Antibody Fv designs against a Providencia helix-turn-helix regulator

Target, a helix-turn-helix transcriptional regulator from Providencia: MHIAKKKNIYALLGNHLRKARVSKGLSGNELGSIIHLSQQQVSRYELGINKLSLDKLIEIVIFLDIDINEITKIIAKQVEYEKMS

Starting Fv, with heavy (HC) and light (LC) chains each numbered sequentially: VH: DVQLQESGPSLVKPSQTLSLTCSVTGDSRRTRLWSWIRKFPGNRLEYMGYVYNPESKSYNPSLKSRISITRDTSKNQYYLDLNSVTTEDTATYYCANLFNGYWGQGTLVTVSA VL: DIVLTQSPATLSVTPGNSVSLSCRASQSIEEFLHWYQQKSHESPRLLIKAASELESGIPSRFSGSGSGTDFTLSINSVETEDFGMYFCQQSYDDRRTFGGGTKLEIK

Predicted structure:
């Protein structure tokens, strides 16, 4: 089977975190300062280039006051997608 | 239910340090980033900087050499110090959390000889 | 430095009519643009965040659009409580620059 590319769950999660950060009016540098990451590390996590650890995901979700159900929906959609492919 | 109140002198002489206090009341566990904004005569707004738990800070580069924002978690208070003021620093000063839309009522500070 | 230019400086409108307020950035700020309202003798109130996201508790007659350099705040069917100053603010860099404001006044 040739699949050009699988959906990257880290990119989907990262994009959601970026949208939440922008909604709060924070730069990547400001978020990184708060969660102890460099601006470059924040960018790489938001793009899904680096795999975000569960501990760091939880820290960001708490800080940005993200509704955990939104994260759950992203994961559930990825599970459904992979079942069908 | 979070309330912010600015306090401090309404008149400061040139070359002195302007010092203001932001007192926060109510349950503010969801609000972690406290900022200062000022409004000049003529309705121009300027963001000054923030302080966060634990002690991360960011300042507007235009003020970086003169500004200090600090906190006292035991009193739930946040402080603005602006050094070497001039008449150009006359403004209404607000403390705010830009995340959750909580703003103080503002305090007018006049810098005059 | 990033400059936000708001236009018009003053906008006169009869209640019930709709208006659009413009904010233009001197360089791309992506979606890092927020809209505030400030009425006389009140503190600013956040209306729109991230260019288009309506803040909780703000009436649905307010909406935001745009990205990059050109942004619009729209008020559908202006009400008497809507008169006052409107500011855009960017959070793309640490200066967090505000625009010069648009005064919305009764015609």
């Amino acid at each position: 089977m040739h699949i050009a590319k699988k959906k990257n769950i880290y990119a989907l999660l990262g994009n959601h975190l970026r949208k939440a950060r922008v909604s709060k009016g924070l730069s990547g540098n400001e978020l990184g300062s708060i969660i102890h990451l460099s601006q470059q590390q924040v960018s790489r996590y938001e793009l899904g280039i680096n795999k975000l650890s569960l501990d760091k995901l939880i820290e960001i979700v708490i800080f940005l006051d993200i509704d955990i159900n939104e994260i759950t929906k992203i994961i559930a959609k990825q599970v459904e997608y992979e079942k069908m492919s | 239910d979070v309330q912010l109140q600015e306090s401090g002198p309404s008149l400061v002489k040139p070359s002195q340090t302007l010092s203001l206090t932001c007192s926060v009341t109510g349950d503010s566990r969801r609000t972690r980033l406290w900022s200062w904004i000022r409004k000049f005569p003529g309705n121009r707004l300027e963001y000054m900087g923030y302080v966060y738990n634990p002690e991360s800070k960011s300042y507007n580069p235009s003020l970086k050499s003169r500004i200090s924002i600090t906190r006292d978690t035991s009193k739930n208070q946040y402080y603005l110090d602006l050094n070497s003021v001039t008449t150009e620093d006359t403004a209404t000063y607000y403390c705010a959390n830009l995340f959750n839309g909580y703003w103080g009522q503002g305090t007018l500070v006049t810098v005059s000889a | 430095d990033i400059v936000l230019t708001q236009s018009p400086a003053t906008l006169s409108v009869t209640p019930g009519n709709s208006v659009s307020l413009s904010c233009r950035a001197s360089q791309s700020i992506e979606e890092f643009l927020h809209w505030y309202q400030q009425k006389s003798h009140e503190s600013p109130r956040l209306l729109i965040k991230a260019a288009s996201e309506l803040e909780s508790g703000i009436p649905s007659r307010f909406s935001g659009s745009g990205s990059g350099t050109d942004f619009t705040l729209s008020i559908n069917s202006v009400e008497t409580e809507d008169f006052g100053m409107y500011f855009c603010q960017q959070s793309y860099d640490d200066r967090r620059t505000f625009g010069g404001g648009t005064k919305l006044e009764i015609k």

All structures and binding outcomes here were predicted, and none was measured experimentally.

1. LC E53T replaced a CDR-L2 glutamate that hydrogen-bonded to target S23. The design ranked worse than the starting Fv, which remained the incumbent. No reliable pose emerged, but threonine may have been too short to reach the serine.

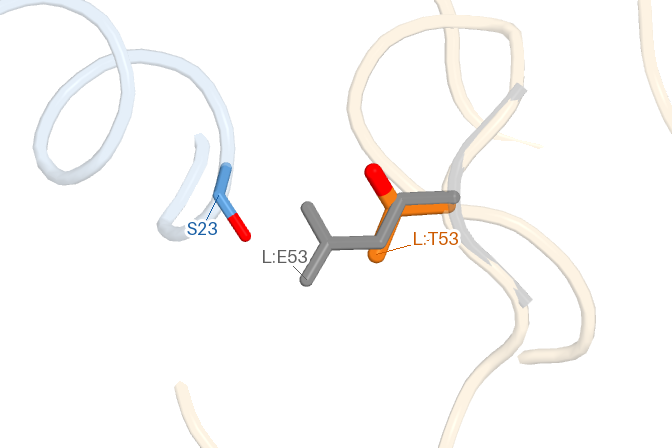
LC E53T overlaid on the earlier pose near target S23, with the old side chain gray, the new one orange and target residues blue. The close-ups each come from a single predicted structure, whose polar contacts are dashed; only those that persist from model to model count as bonds in the text.

2. HC S56N changed a CDR-H2 serine that only grazed target S33 and I34. The design was predicted to bind more tightly and became the incumbent. Asparagine hydrogen-bonded to the side chain and backbone of target S33 and packed against I34. Its longer amide probably bridged a gap that serine could not.

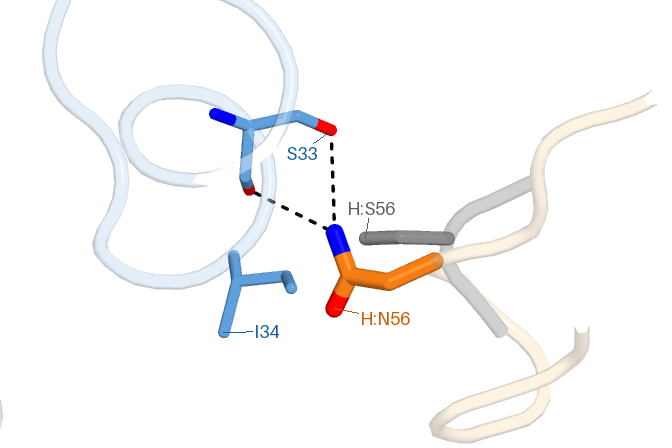
HC S56N beside target S33 and I34.

3. LC R96H altered a CDR-L3 arginine that hydrogen-bonded to the target G25 backbone and formed a salt bridge with target E30. The modelled interaction got far weaker, and the mutation was dropped. The Fv could not be placed with confidence. Histidine, shorter and mostly neutral, likely lacked the necessary reach and charge.

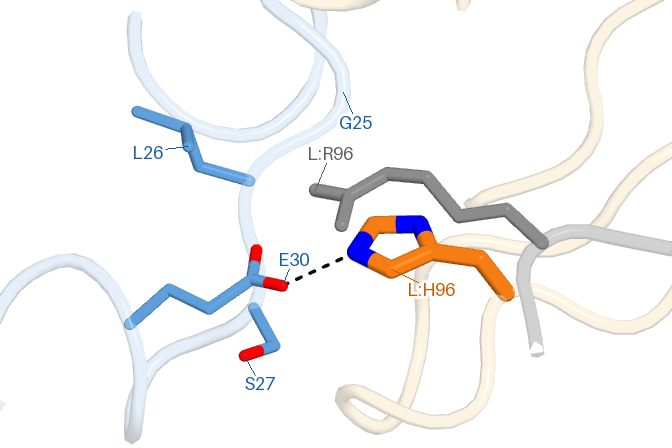
LC R96H with target G25, L26, S27 and E30.

4. HC L33P was paired with LC K49Y. The CDR-H1 leucine had rested against target L26 and F63, while the framework lysine had brushed target S23. The pair ranked far worse and was discarded. No dependable pose was found. Proline may have distorted the loop, or tyrosine crowded the interface, but their effects could not be separated.

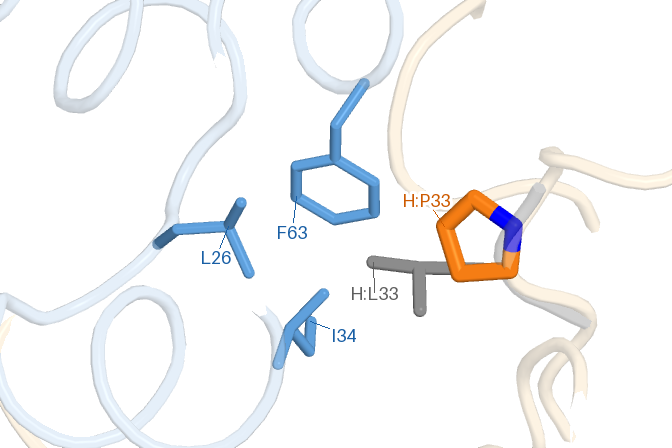
HC L33P overlaid on the earlier pose, with target L26, I34 and F63.

5. LC R96K replaced the arginine that engaged the target G25 backbone and E30. This was predicted to strengthen binding, and it joined HC S56N in the incumbent. Lysine kept the hydrogen bond and salt bridge, and HC R32 gained a hydrogen bond to the target F63 backbone. A slimmer cation may have let the Fv settle differently while preserving the charge pair.

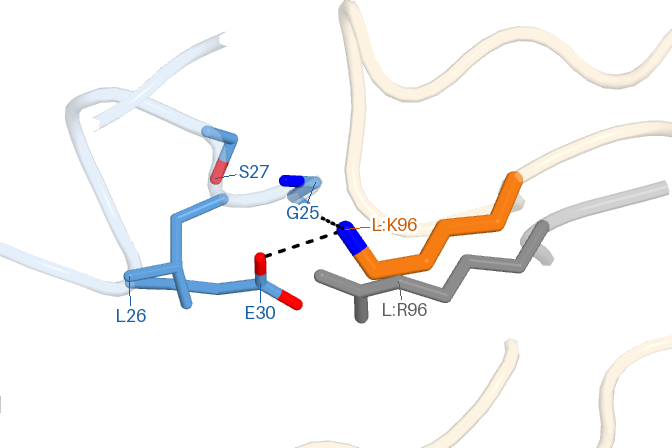
LC R96K with target G25, L26, S27 and E30.

6. LC E31D shortened a CDR-L1 acid that formed a salt bridge with target R18. Predicted binding was essentially unchanged, so glutamate stayed. Aspartate made the same bridge, suggesting that charge mattered more than length here.

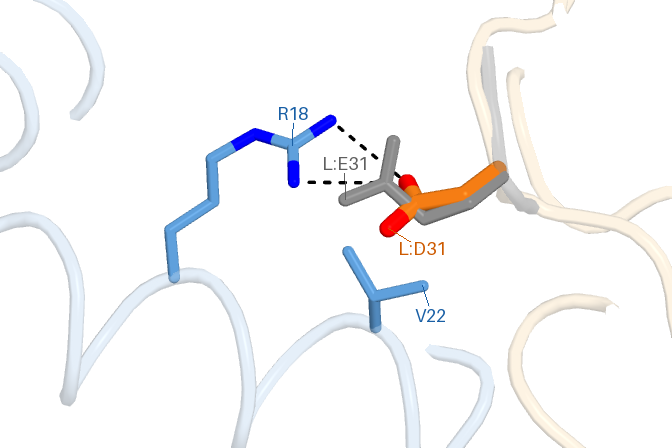
LC E31D near target R18 and V22.

7. HC N56S was combined with LC D94G. The asparagine had engaged target S33 and I34, while the CDR-L3 aspartate had hydrogen-bonded to target S27 and lain against the like-charged E30. The design was a far poorer predicted binder and was set aside. Its placement was uncertain. Lost hydrogen bonds and a looser loop may have outweighed any relief of repulsion, though each mutation's share was unresolved.

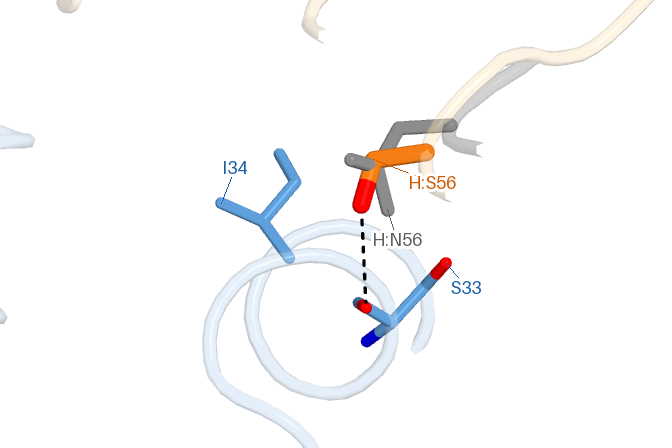
HC N56S beside target S33 and I34.

8. HC F99L changed a CDR-H3 phenylalanine nestled against target K24, F63 and L64. The design was predicted to bind more weakly and was not kept. Leucine touched target K24 and L26, with a backbone hydrogen bond to K24, but HC R32 lost its contacts with target I62 and F63. In this background, the ring probably helped hold the HC against that patch.

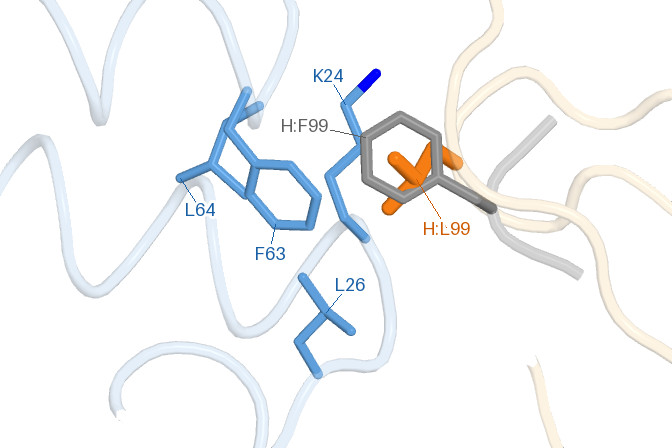
HC F99L among target K24, L26, F63 and L64.

9. HC L33I exchanged the leucine lying against target L26 for its isomer. It ranked worse, and leucine was retained. Isoleucine only skimmed target L26 and I34, and HC R32 lost its hydrogen bond to the target F63 backbone. Branching nearer the main chain apparently fitted this hydrophobic surface less well.

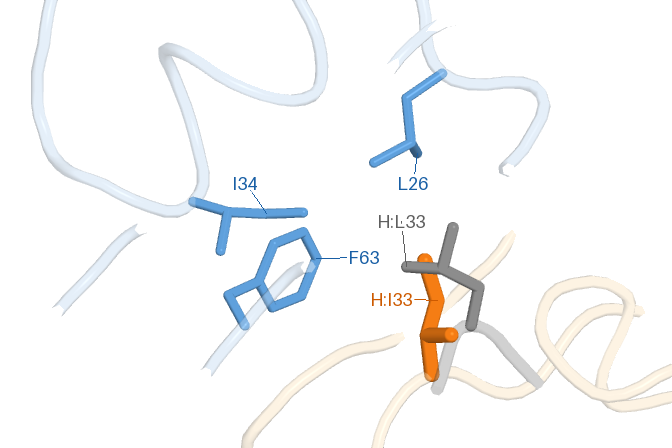
HC L33I with target L26, I34 and F63.

10. HC Y52P replaced a CDR-H2 tyrosine that leaned on target I34 and F63. Predicted binding weakened greatly, and the incumbent stood. No trustworthy pose resulted. Proline probably gave up the ring's hydrophobic contact and may also have bent the loop carrying HC N56.

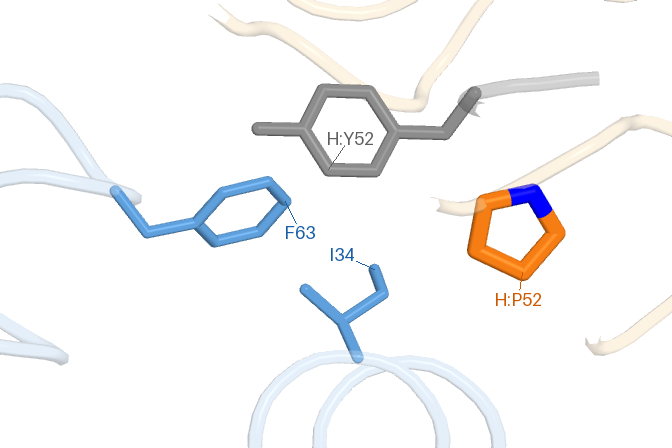
HC Y52P beside target I34 and F63.

11. LC S91G removed a CDR-L3 side chain that sat against target G25. The design ranked about level and was not adopted. Glycine made only glancing contact with target L26 and S27, so the serine's packing seemed to contribute little.

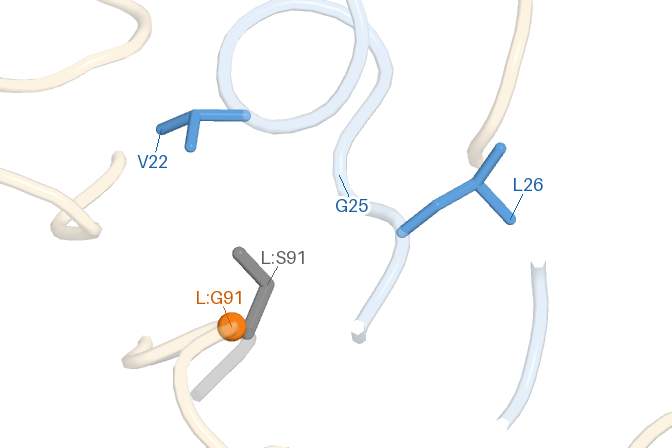
LC S91G near target V22, G25 and L26.

12. HC S58G came with LC Y92R. The CDR-H2 serine had hydrogen-bonded to target E30, and the CDR-L3 tyrosine had scarcely reached target S27. The modelled interaction got weaker, and neither mutation was kept. Glycine had no persistent contact, while arginine merely brushed target S27 and Q39. The lost hydrogen bond was a plausible cause, but neither change was tested alone.

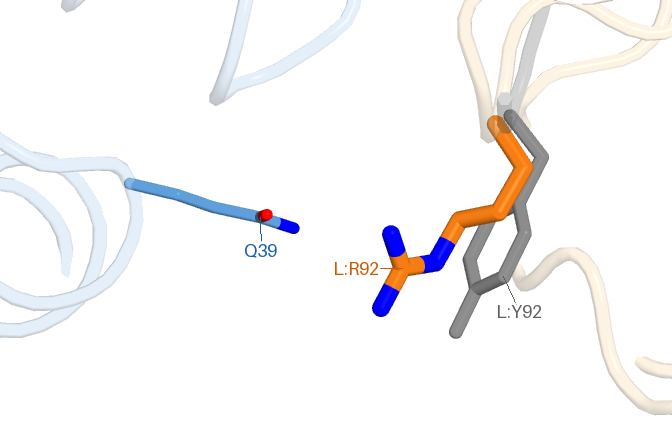
LC Y92R near target Q39.

13. HC F99A removed the ring that contacted target K24, F63 and L64. The design was a poorer predicted binder, leaving the incumbent in place. Alanine touched only target K24, and HC R32 lost its hydrogen bonds to the target I62 and F63 backbones. The salt bridge to target D65 passed from HC R30 to HC R29, and HC L33 gained contact with target F63. This rearrangement apparently did not compensate for the ring.

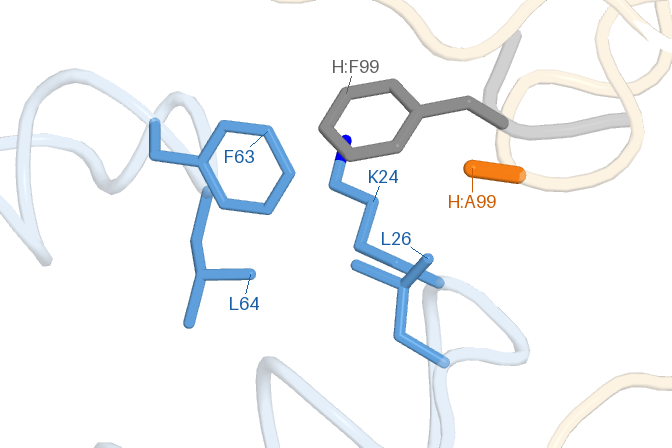
HC F99A among target K24, L26, F63 and L64.

14. LC A50L enlarged a CDR-L2 alanine that packed against target V22. It ranked far worse and was rejected. The complex had no well-defined pose. Alanine likely sat too close to the target helix to leave room for leucine.

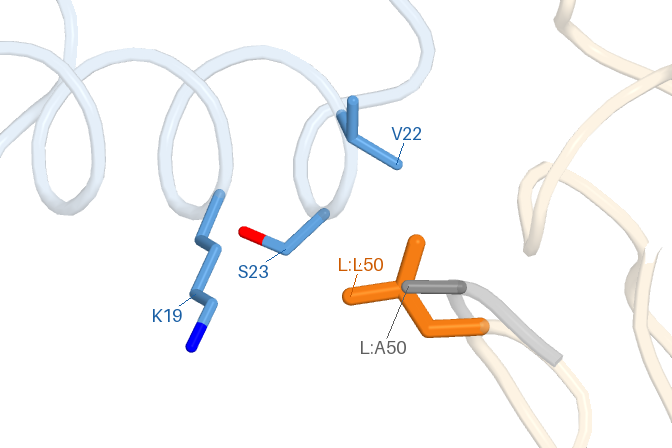
LC A50L with target K19, V22 and S23.

15. HC E55N neutralized a CDR-H2 glutamate with no lasting target contact. The modelled interaction stayed about the same, and so the incumbent was retained. Asparagine also found no steady partner, consistent with a position outside the interface.

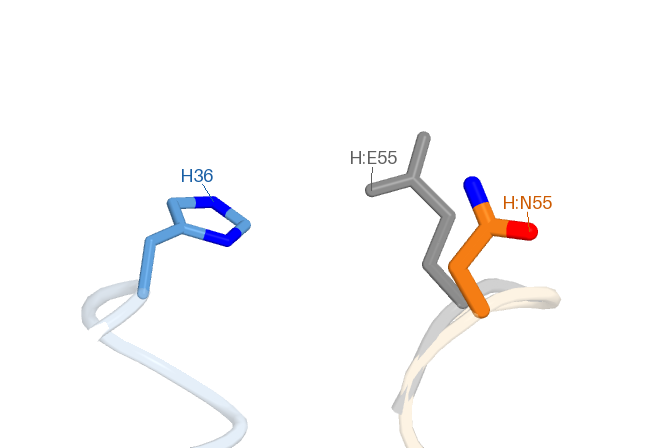
HC E55N with target H36.

16. HC F99V put a small branched residue in place of the ring against target K24, F63 and L64. It was predicted to weaken binding and was dropped. Valine contacted target K24 and L26, but HC L33 lost its packing against target L26, and HC R32 its hydrogen bonds to target I62 and F63. Shrinking this residue alone again seemed to unsettle CDR-H1.

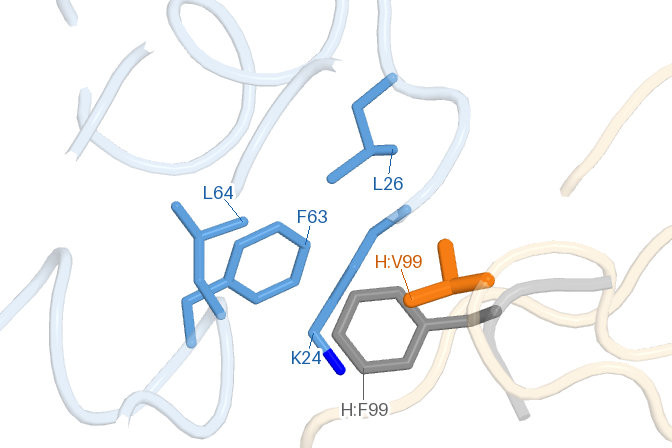
HC F99V among target K24, L26, F63 and L64.

17. HC F99A was combined with LC F32A. The HC ring had contacted target K24, F63 and L64, and the CDR-L1 ring had covered target R18, R21 and V22. The design was predicted to bind far more tightly and became the incumbent. HC A99 packed against target K24, LC A32 just grazed target V22, and HC N100 gained a hydrogen bond to target K24. Since HC F99A alone had ranked worse, LC F32A made the difference in that background, although it was never tested by itself. Removing both rings may have let the Fv reseat, but the contacts did not fully explain so large a gain.

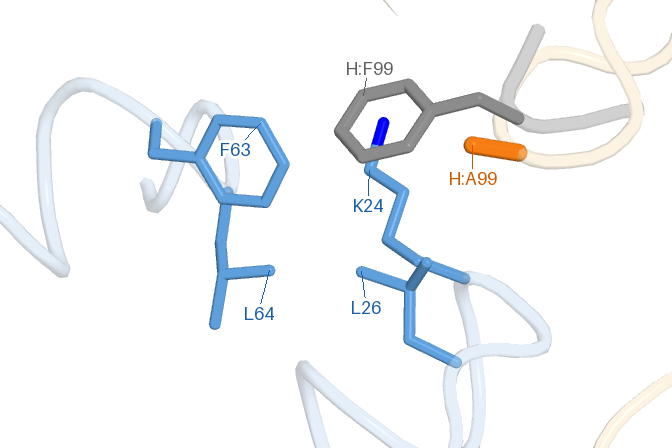
HC F99A with target K24, L26, F63 and L64.

Design 17 was the best overall and ranked far better than the start, with a confidently predicted interface. It carried HC S56N, HC F99A, LC F32A and LC R96K.

Final sequence: VH: DVQLQESGPSLVKPSQTLSLTCSVTGDSRRTRLWSWIRKFPGNRLEYMGYVYNPENKSYNPSLKSRISITRDTSKNQYYLDLNSVTTEDTATYYCANLANGYWGQGTLVTVSA VL: DIVLTQSPATLSVTPGNSVSLSCRASQSIEEALHWYQQKSHESPRLLIKAASELESGIPSRFSGSGSGTDFTLSINSVETEDFGMYFCQQSYDDRKTFGGGTKLEIK

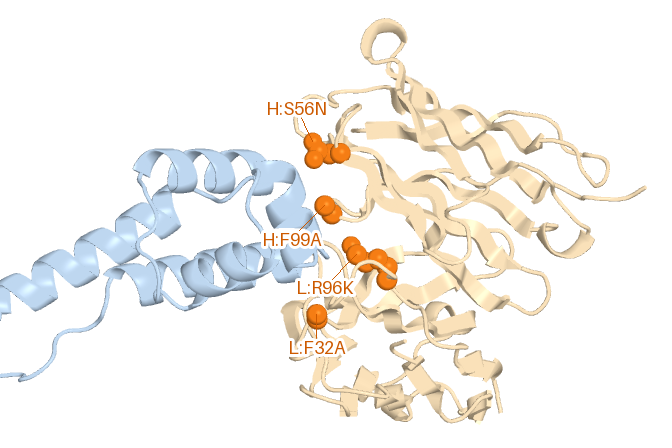
The whole final complex, with the target pale blue, the binder pale orange and side chains that differ from the start as orange spheres.

Against this target, the predictions favored hydrophobic packing flanked by polar contacts. On the HC, that meant leucine at 33 against target L26, an aromatic ring at 52 against target I34 and F63, and asparagine at 56 to hydrogen-bond with target S33. In the final model, HC R30 also paired with target D65, HC Y50 lay against target E30, and HC N100 reached target K24.

On the LC, they favored a long cation at 96, preferably lysine, for target G25 and E30, glutamate at 53 for target S23, and a small residue at 50 against target V22. Acids at LC 30 and 31 met target R18, and LC D94 hydrogen-bonded to target S27 and N29. Alanines at HC 99 and LC 32 were favored together. The predictions argued against shrinking HC 99 alone, bulk at LC 50, histidine at LC 96, isoleucine at HC 33 and proline at HC 52. Paired mutations that put proline at HC 33, or glycine at HC 58 or LC 94, were also disfavored.